# A nanobody against an EthD domain-containing protein

The starting design is a nanobody that lies along a helical face of a bacterial EthD domain-containing protein, with CDR3 reaching over to the neighbouring strands.

Target: MINVSILYPYSATARFDFDYYLQQHMPLASKLLAPALLDMRVEKGISGSQPGSSPNFTALCQLQFESVESFLAAFMPIAGQLQGDIANFTDITPQIQFSEILLG

Starting nanobody: QVQLVESGGGLVQPGGSLRLSCVASGFTIISYDMNWFRQAPGKEREFVAGVTGGGSYTYYADSVKGRFTVSRDDAKNTVYLQMNSLKPEDTGVYYCKRYEFFSDDELWGQGTQVTVSS

Here is the predicted structure of the unmutated complex.
Amino acid sequence: MINVSILYPYSATARFDFDYYLQQHMPLASKLLAPALLDMRVEKGISGSQPGSSPNFTALCQLQFESVESFLAAFMPIAGQLQGDIANFTDITPQIQFSEILLG
Amino acid sequence: QVQLVESGGGLVQPGGSLRLSCVASGFTIISYDMNWFRQAPGKEREFVAGVTGGGSYTYYADSVKGRFTVSRDDAKNTVYLQMNSLKPEDTGVYYCKRYEFFSDDELWGQGTQVTVSS
């Protein structure tokens, strides 16, 4: 079991349209990555470690797959559709990380 | 000038084998995912196989899994597709594509024709 993290770094000047992201982009991602996609979680940043500080990430997306290979095989055929949609909700360049799920 | 050039296509009988090469110039492939797509006459391009930057993972369309093997030789700046047990439905133009997450750049090769015919 692996997690694919899509991380949107915080910037005071960056745009992130959460309504579009949740109502358009994430349903599209769920449809296009099925049936390989096992779970999906989206988080909105509140703050860093000090209360009132800016978050390190404006948004975090967590996608669960059986393996890195299962993600890549599902994603690469439709990568253009999902990546082409990013400009519709953000000007942030996301970061991606693959992680093994050890607990949870 | 960045480009990808595929070679190794040809005419082969069902059950036969071919090895495709994709040579990159103007950039180094080491940090990029490299993919193979194919296009049959009258159809859209479809994903075939890919290999991650650094080579840790290979991934395949279900239709070719077990028959095709993708590999890379970063020292030669080249990606390979070994195609075994070829079927007529594997006929098409095979394209090499560079992929980088969250990049708008699309870099495709010109393609190499593979024809599987009895």

Every structure and outcome here is computed, not measured. Numbering is sequential along each chain rather than by an antibody scheme.

The binder's Y57 and Y59, in CDR2, cover target V68, E69, L72 and A73. Binder D33, F47, Y59 and Y99 surround target M76, while CDR3's F101 and F102 extend towards target I96. Each step is compared with the reference, the best design so far.

## The CDR3 tip and the helical face

When F102I is introduced into the starting design, predicted binding declines sharply. The phenylalanine lies against target I6, I86, P94, Q95 and I96, its backbone hydrogen-bonded to Q83; isoleucine reaches only T93. Binder Y99 and F101 also lose contacts, suggesting that the ring seats the whole loop.

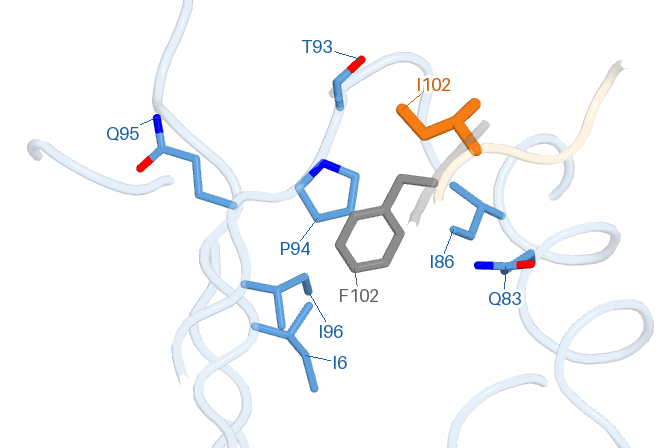
F102I, with the old side chain gray, the new one orange, and target residues including I86, T93 and I96 blue. Each close-up shows one of several predicted models, with close polar atoms joined by dashes; a bond that most other predictions lack is treated as absent in the text.

The model says Y57V with E100N greatly weakens the interface. Valine still meets target V68 and E69, and N100 gains a backbone hydrogen bond to Q83, which the glutamate only grazed. Binder F101 also bonds to Q83 but leaves target F98, while binder F102 loses both its Q83 bond and target I6. Either swap could be responsible.

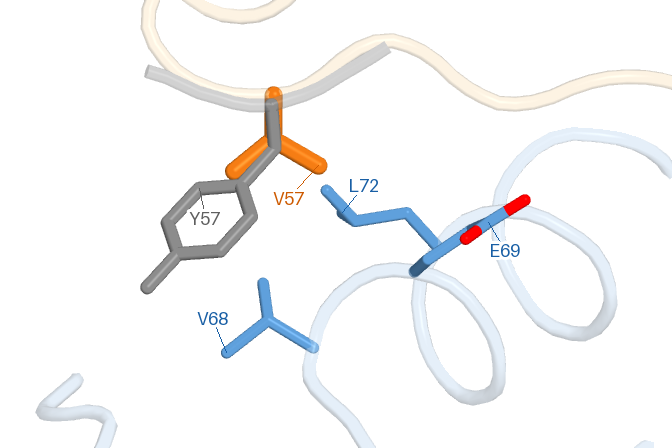
Y57V beside target V68, E69 and L72.

With D33S, the modelled complex seems about as tightly bound, and the reference keeps D33. Serine largely gives up the aspartate's contact with target M76, so neither that contact nor the charge appears essential at this CDR1 position.

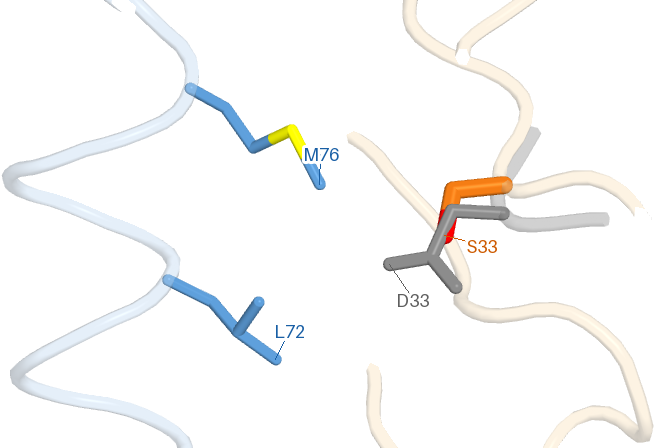
D33S beside target L72 and M76.

## Around target M76

Versus the reference, the Y99N variant is probably a far weaker binder. The CDR3 tyrosine rests on target F75, M76, A79 and Q83 and hydrogen-bonds to Q83. With a small polar amide instead, the nanobody cannot be placed reliably.

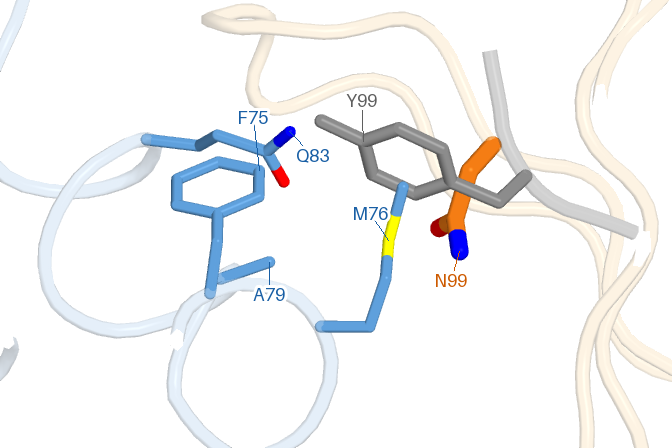
Y99N with target F75, M76, A79 and Q83.

The Y99L variant is likely to bind much less avidly than the reference. Again no dependable binding mode emerges. Hydrophobicity alone seems insufficient; the patch from target F75 to Q83 may need a ring's reach and flat face.

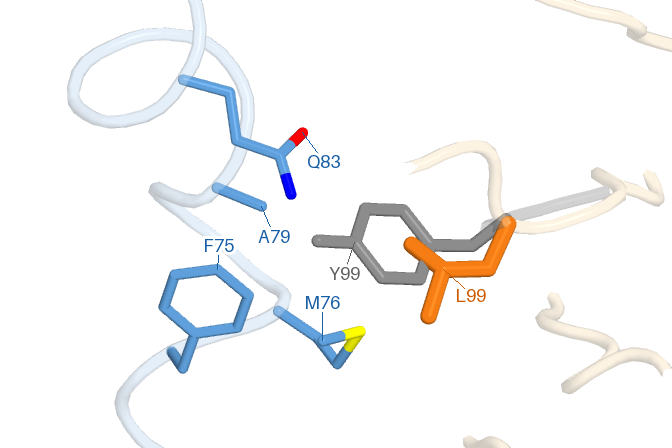
Y99L with target F75, M76, A79 and Q83.

With N35F present, the binder's hold is expected to loosen greatly. The CDR1 asparagine only brushes target M76, and the variant has no trustworthy placement. Crowding by the ring is plausible, but there are no contacts to confirm it.

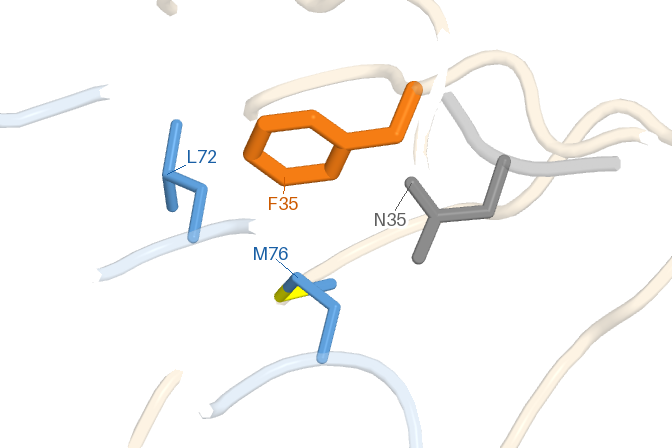
N35F near target L72 and M76.

When D33M and N35L are introduced together, predicted binding declines. M33 meets target L72 instead of M76, and L35 engages both. The nanobody shifts: its F37 takes over target M76 and P77 from F47, which moves to target E69, and its Y57 leaves target V68. The added hydrophobic contact apparently fails to repay that displacement.

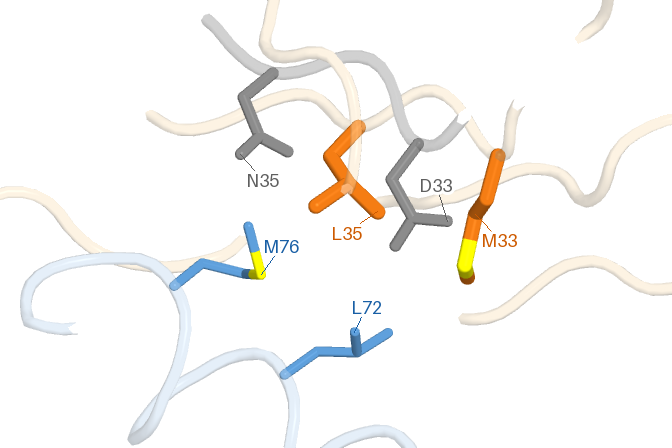
D33M and N35L with target L72 and M76.

The model says I30S with T52A strengthens the interface, and both swaps enter the reference. Position 30, in CDR1, has no lasting target contact before or after, and A52, in CDR2, drops the threonine's faint touch on target L72. Binder N35 now settles against target M76. The benefit may be indirect; the contacts do not really explain it or separate the swaps.

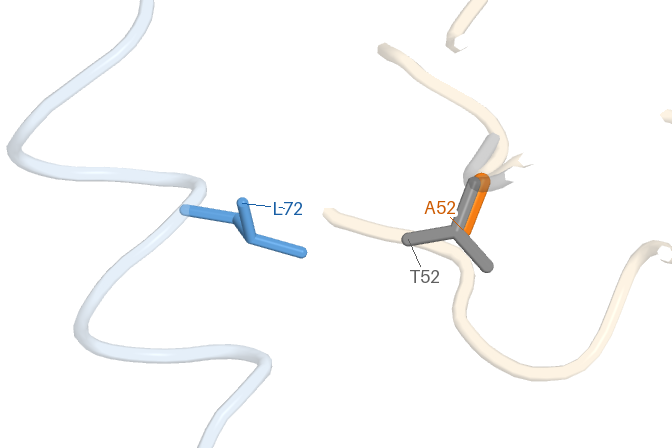
T52A near target L72.

## The aromatic positions of CDR2 and CDR3

With N35K and F102R, the modelled complex seems far more loosely bound. The reference has N35 against target M76 and F102 among target I6, I86 and I96; the variant finds no convincing arrangement. Both swaps bring positive charge to nonpolar surfaces, and either might be costly.

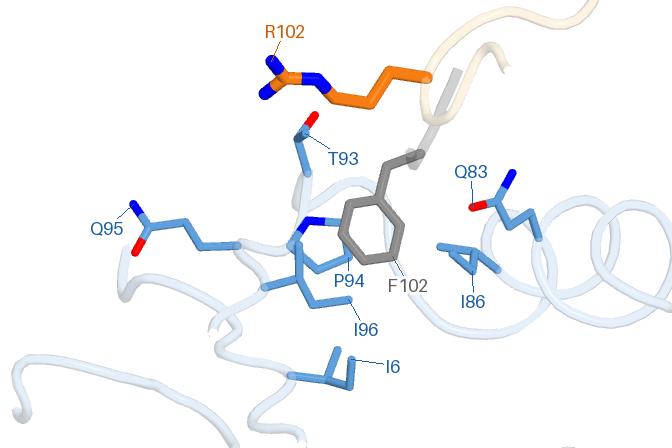
F102R, laid onto the earlier design's pose, with target residues including I6, Q83, I86 and I96.

Versus the reference, Y59L probably makes a much weaker binder. The tyrosine spans target L72, A73 and M76, whereas leucine leaves the docking uncertain. A branched side chain may be a poor substitute for a ring lying along the helix.

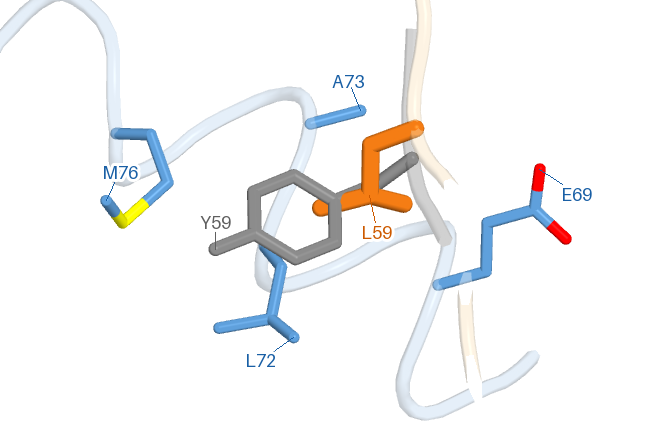
Y59L with target E69, L72, A73 and M76.

The variant carrying T58S and F101L is likely to bind far less avidly. Position 58, in CDR2, skims target E69 either way. F101 touches target F71, F75 and I96, but leucine keeps only F75; binder N35 also loses target M76, and binder F102 loses target I6. The missing ring is the likelier cause, though this step does not isolate it.

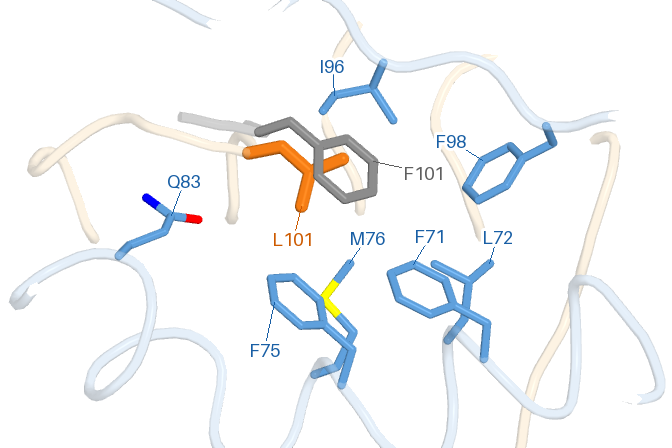
F101L among target residues including F71, F75, I96 and F98.

Provided Y99F is present, the binder's hold is predicted to tighten, and the swap is carried forward. Phenylalanine keeps the packing against target F75, M76, A79 and Q83 without the hydrogen bond to Q83. Taken with the asparagine and leucine results, this suggests that the ring is what matters, and that the hydroxyl's bond may not repay the cost of shedding water.

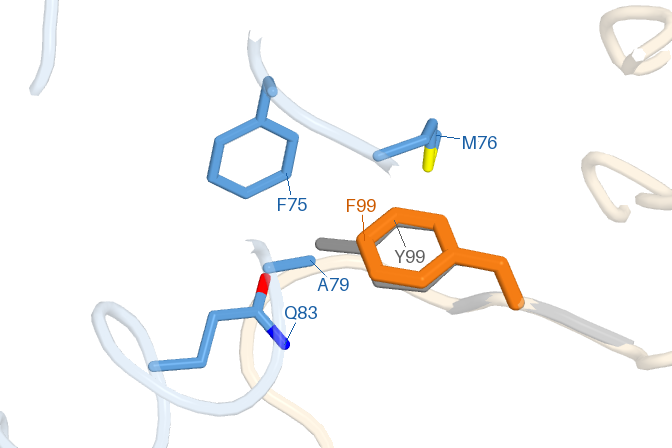
Y99F with target F75, M76, A79 and Q83.

When Y59N is introduced into this new reference, predicted binding falls steeply. The nanobody has no well-defined position, so new contacts cannot be read. Asparagine presumably suits the nonpolar surface of target L72, A73 and M76 much less than tyrosine does.

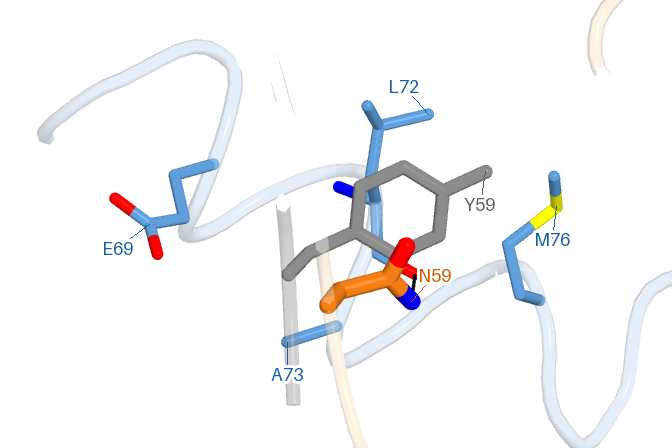
Y59N with target E69, L72, A73 and M76.

The model says Y57R with Y59W weakens the interface severely. Arginine retains target V68 and E69 and adds a salt bridge to E69, while tryptophan retains L72, A73 and M76. These contacts do not account for the loss, and neither swap can be blamed alone.

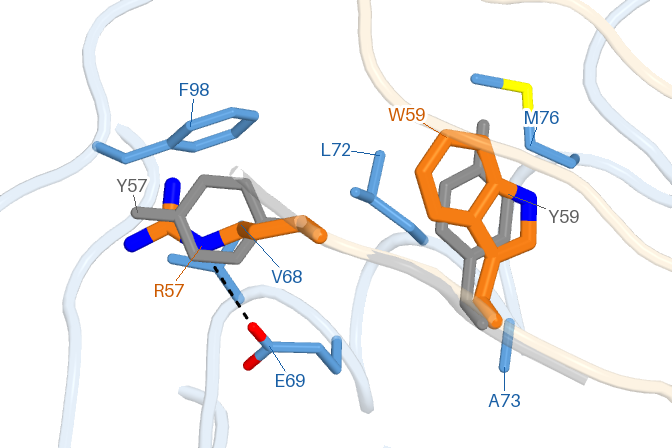
Y57R and Y59W with target residues including V68, E69, L72 and M76.

## The ridge of target L72 and M76

With D33Y, the modelled complex seems more tightly bound, and this variant becomes the reference. Aspartate meets only target M76; tyrosine spans both M76 and L72, one helical turn apart. Binder Y57 also gains L72, although binder F102 loses target I6. Since serine changed little here, the gain probably comes from covering the ridge rather than removing a charge. Methionine was tried only alongside N35L, in a shifted pose, so it offers no clean comparison.

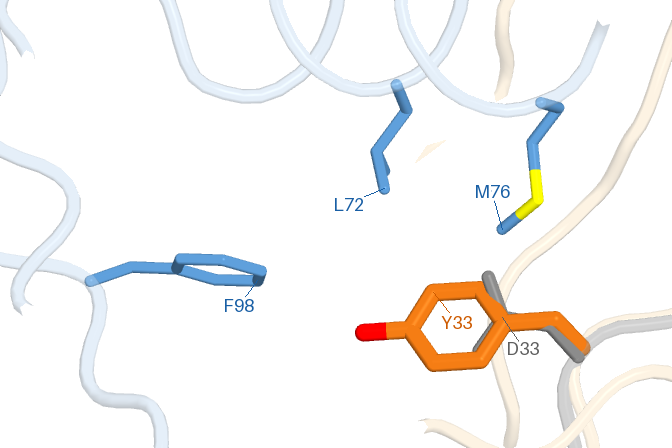
D33Y with target L72, M76 and F98.

Versus that reference, the Y59A variant is probably the weaker binder, and it is set aside. Alanine keeps target L72 and A73 but lacks the tyrosine's reach to E69 and M76. Binder Y57 loses E69 too, while binder F102 regains target I6. The nanobody stays docked, unlike with leucine or asparagine, so size alone seems not to be the explanation; the improved background may cushion the loss.

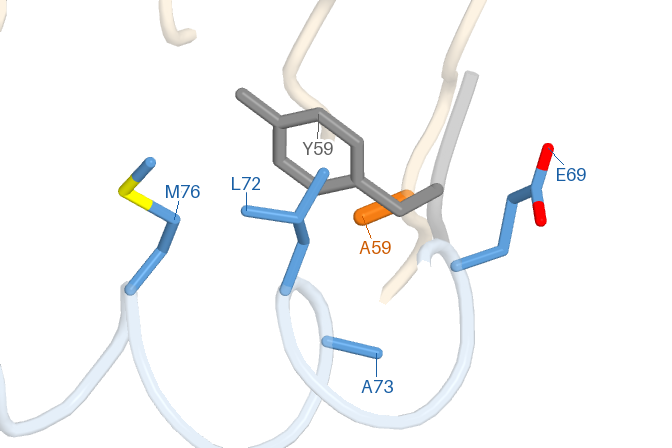
Y59A with target E69, L72, A73 and M76.

## The whole interface

The best design carries I30S, D33Y, T52A and Y99F. It is predicted to bind far better than the start, with a confidently modelled interface.

Final nanobody: QVQLVESGGGLVQPGGSLRLSCVASGFTISSYYMNWFRQAPGKEREFVAGVAGGGSYTYYADSVKGRFTVSRDDAKNTVYLQMNSLKPEDTGVYYCKRFEFFSDDELWGQGTQVTVSS

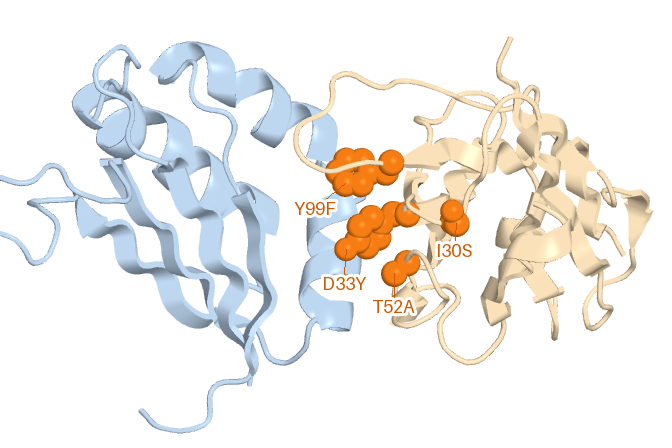
The final complex, with the target pale blue, the binder pale orange, and side chains that differ from the start as orange spheres.

The predictions favor aromatic cover for this largely nonpolar site. On the binder, that means tyrosines at 33 and 59 over target L72 and M76, phenylalanine at 99 against target F75 and A79, and phenylalanine at 102 beside target I86 and I96, its backbone bonded to Q83. They also support keeping binder Y57 and F101, though these were changed only in paired swaps. Binder F47 covers target M76 and P77 but was never varied, and binder S30 and A52 are favored as a pair.

The predictions argue against trading the interface rings for aliphatic or polar side chains, and for leaving binder position 35 as a modest asparagine rather than a bulky residue. They give little reason to pursue an extra hydrogen bond or salt bridge at the expense of a well-seated ring.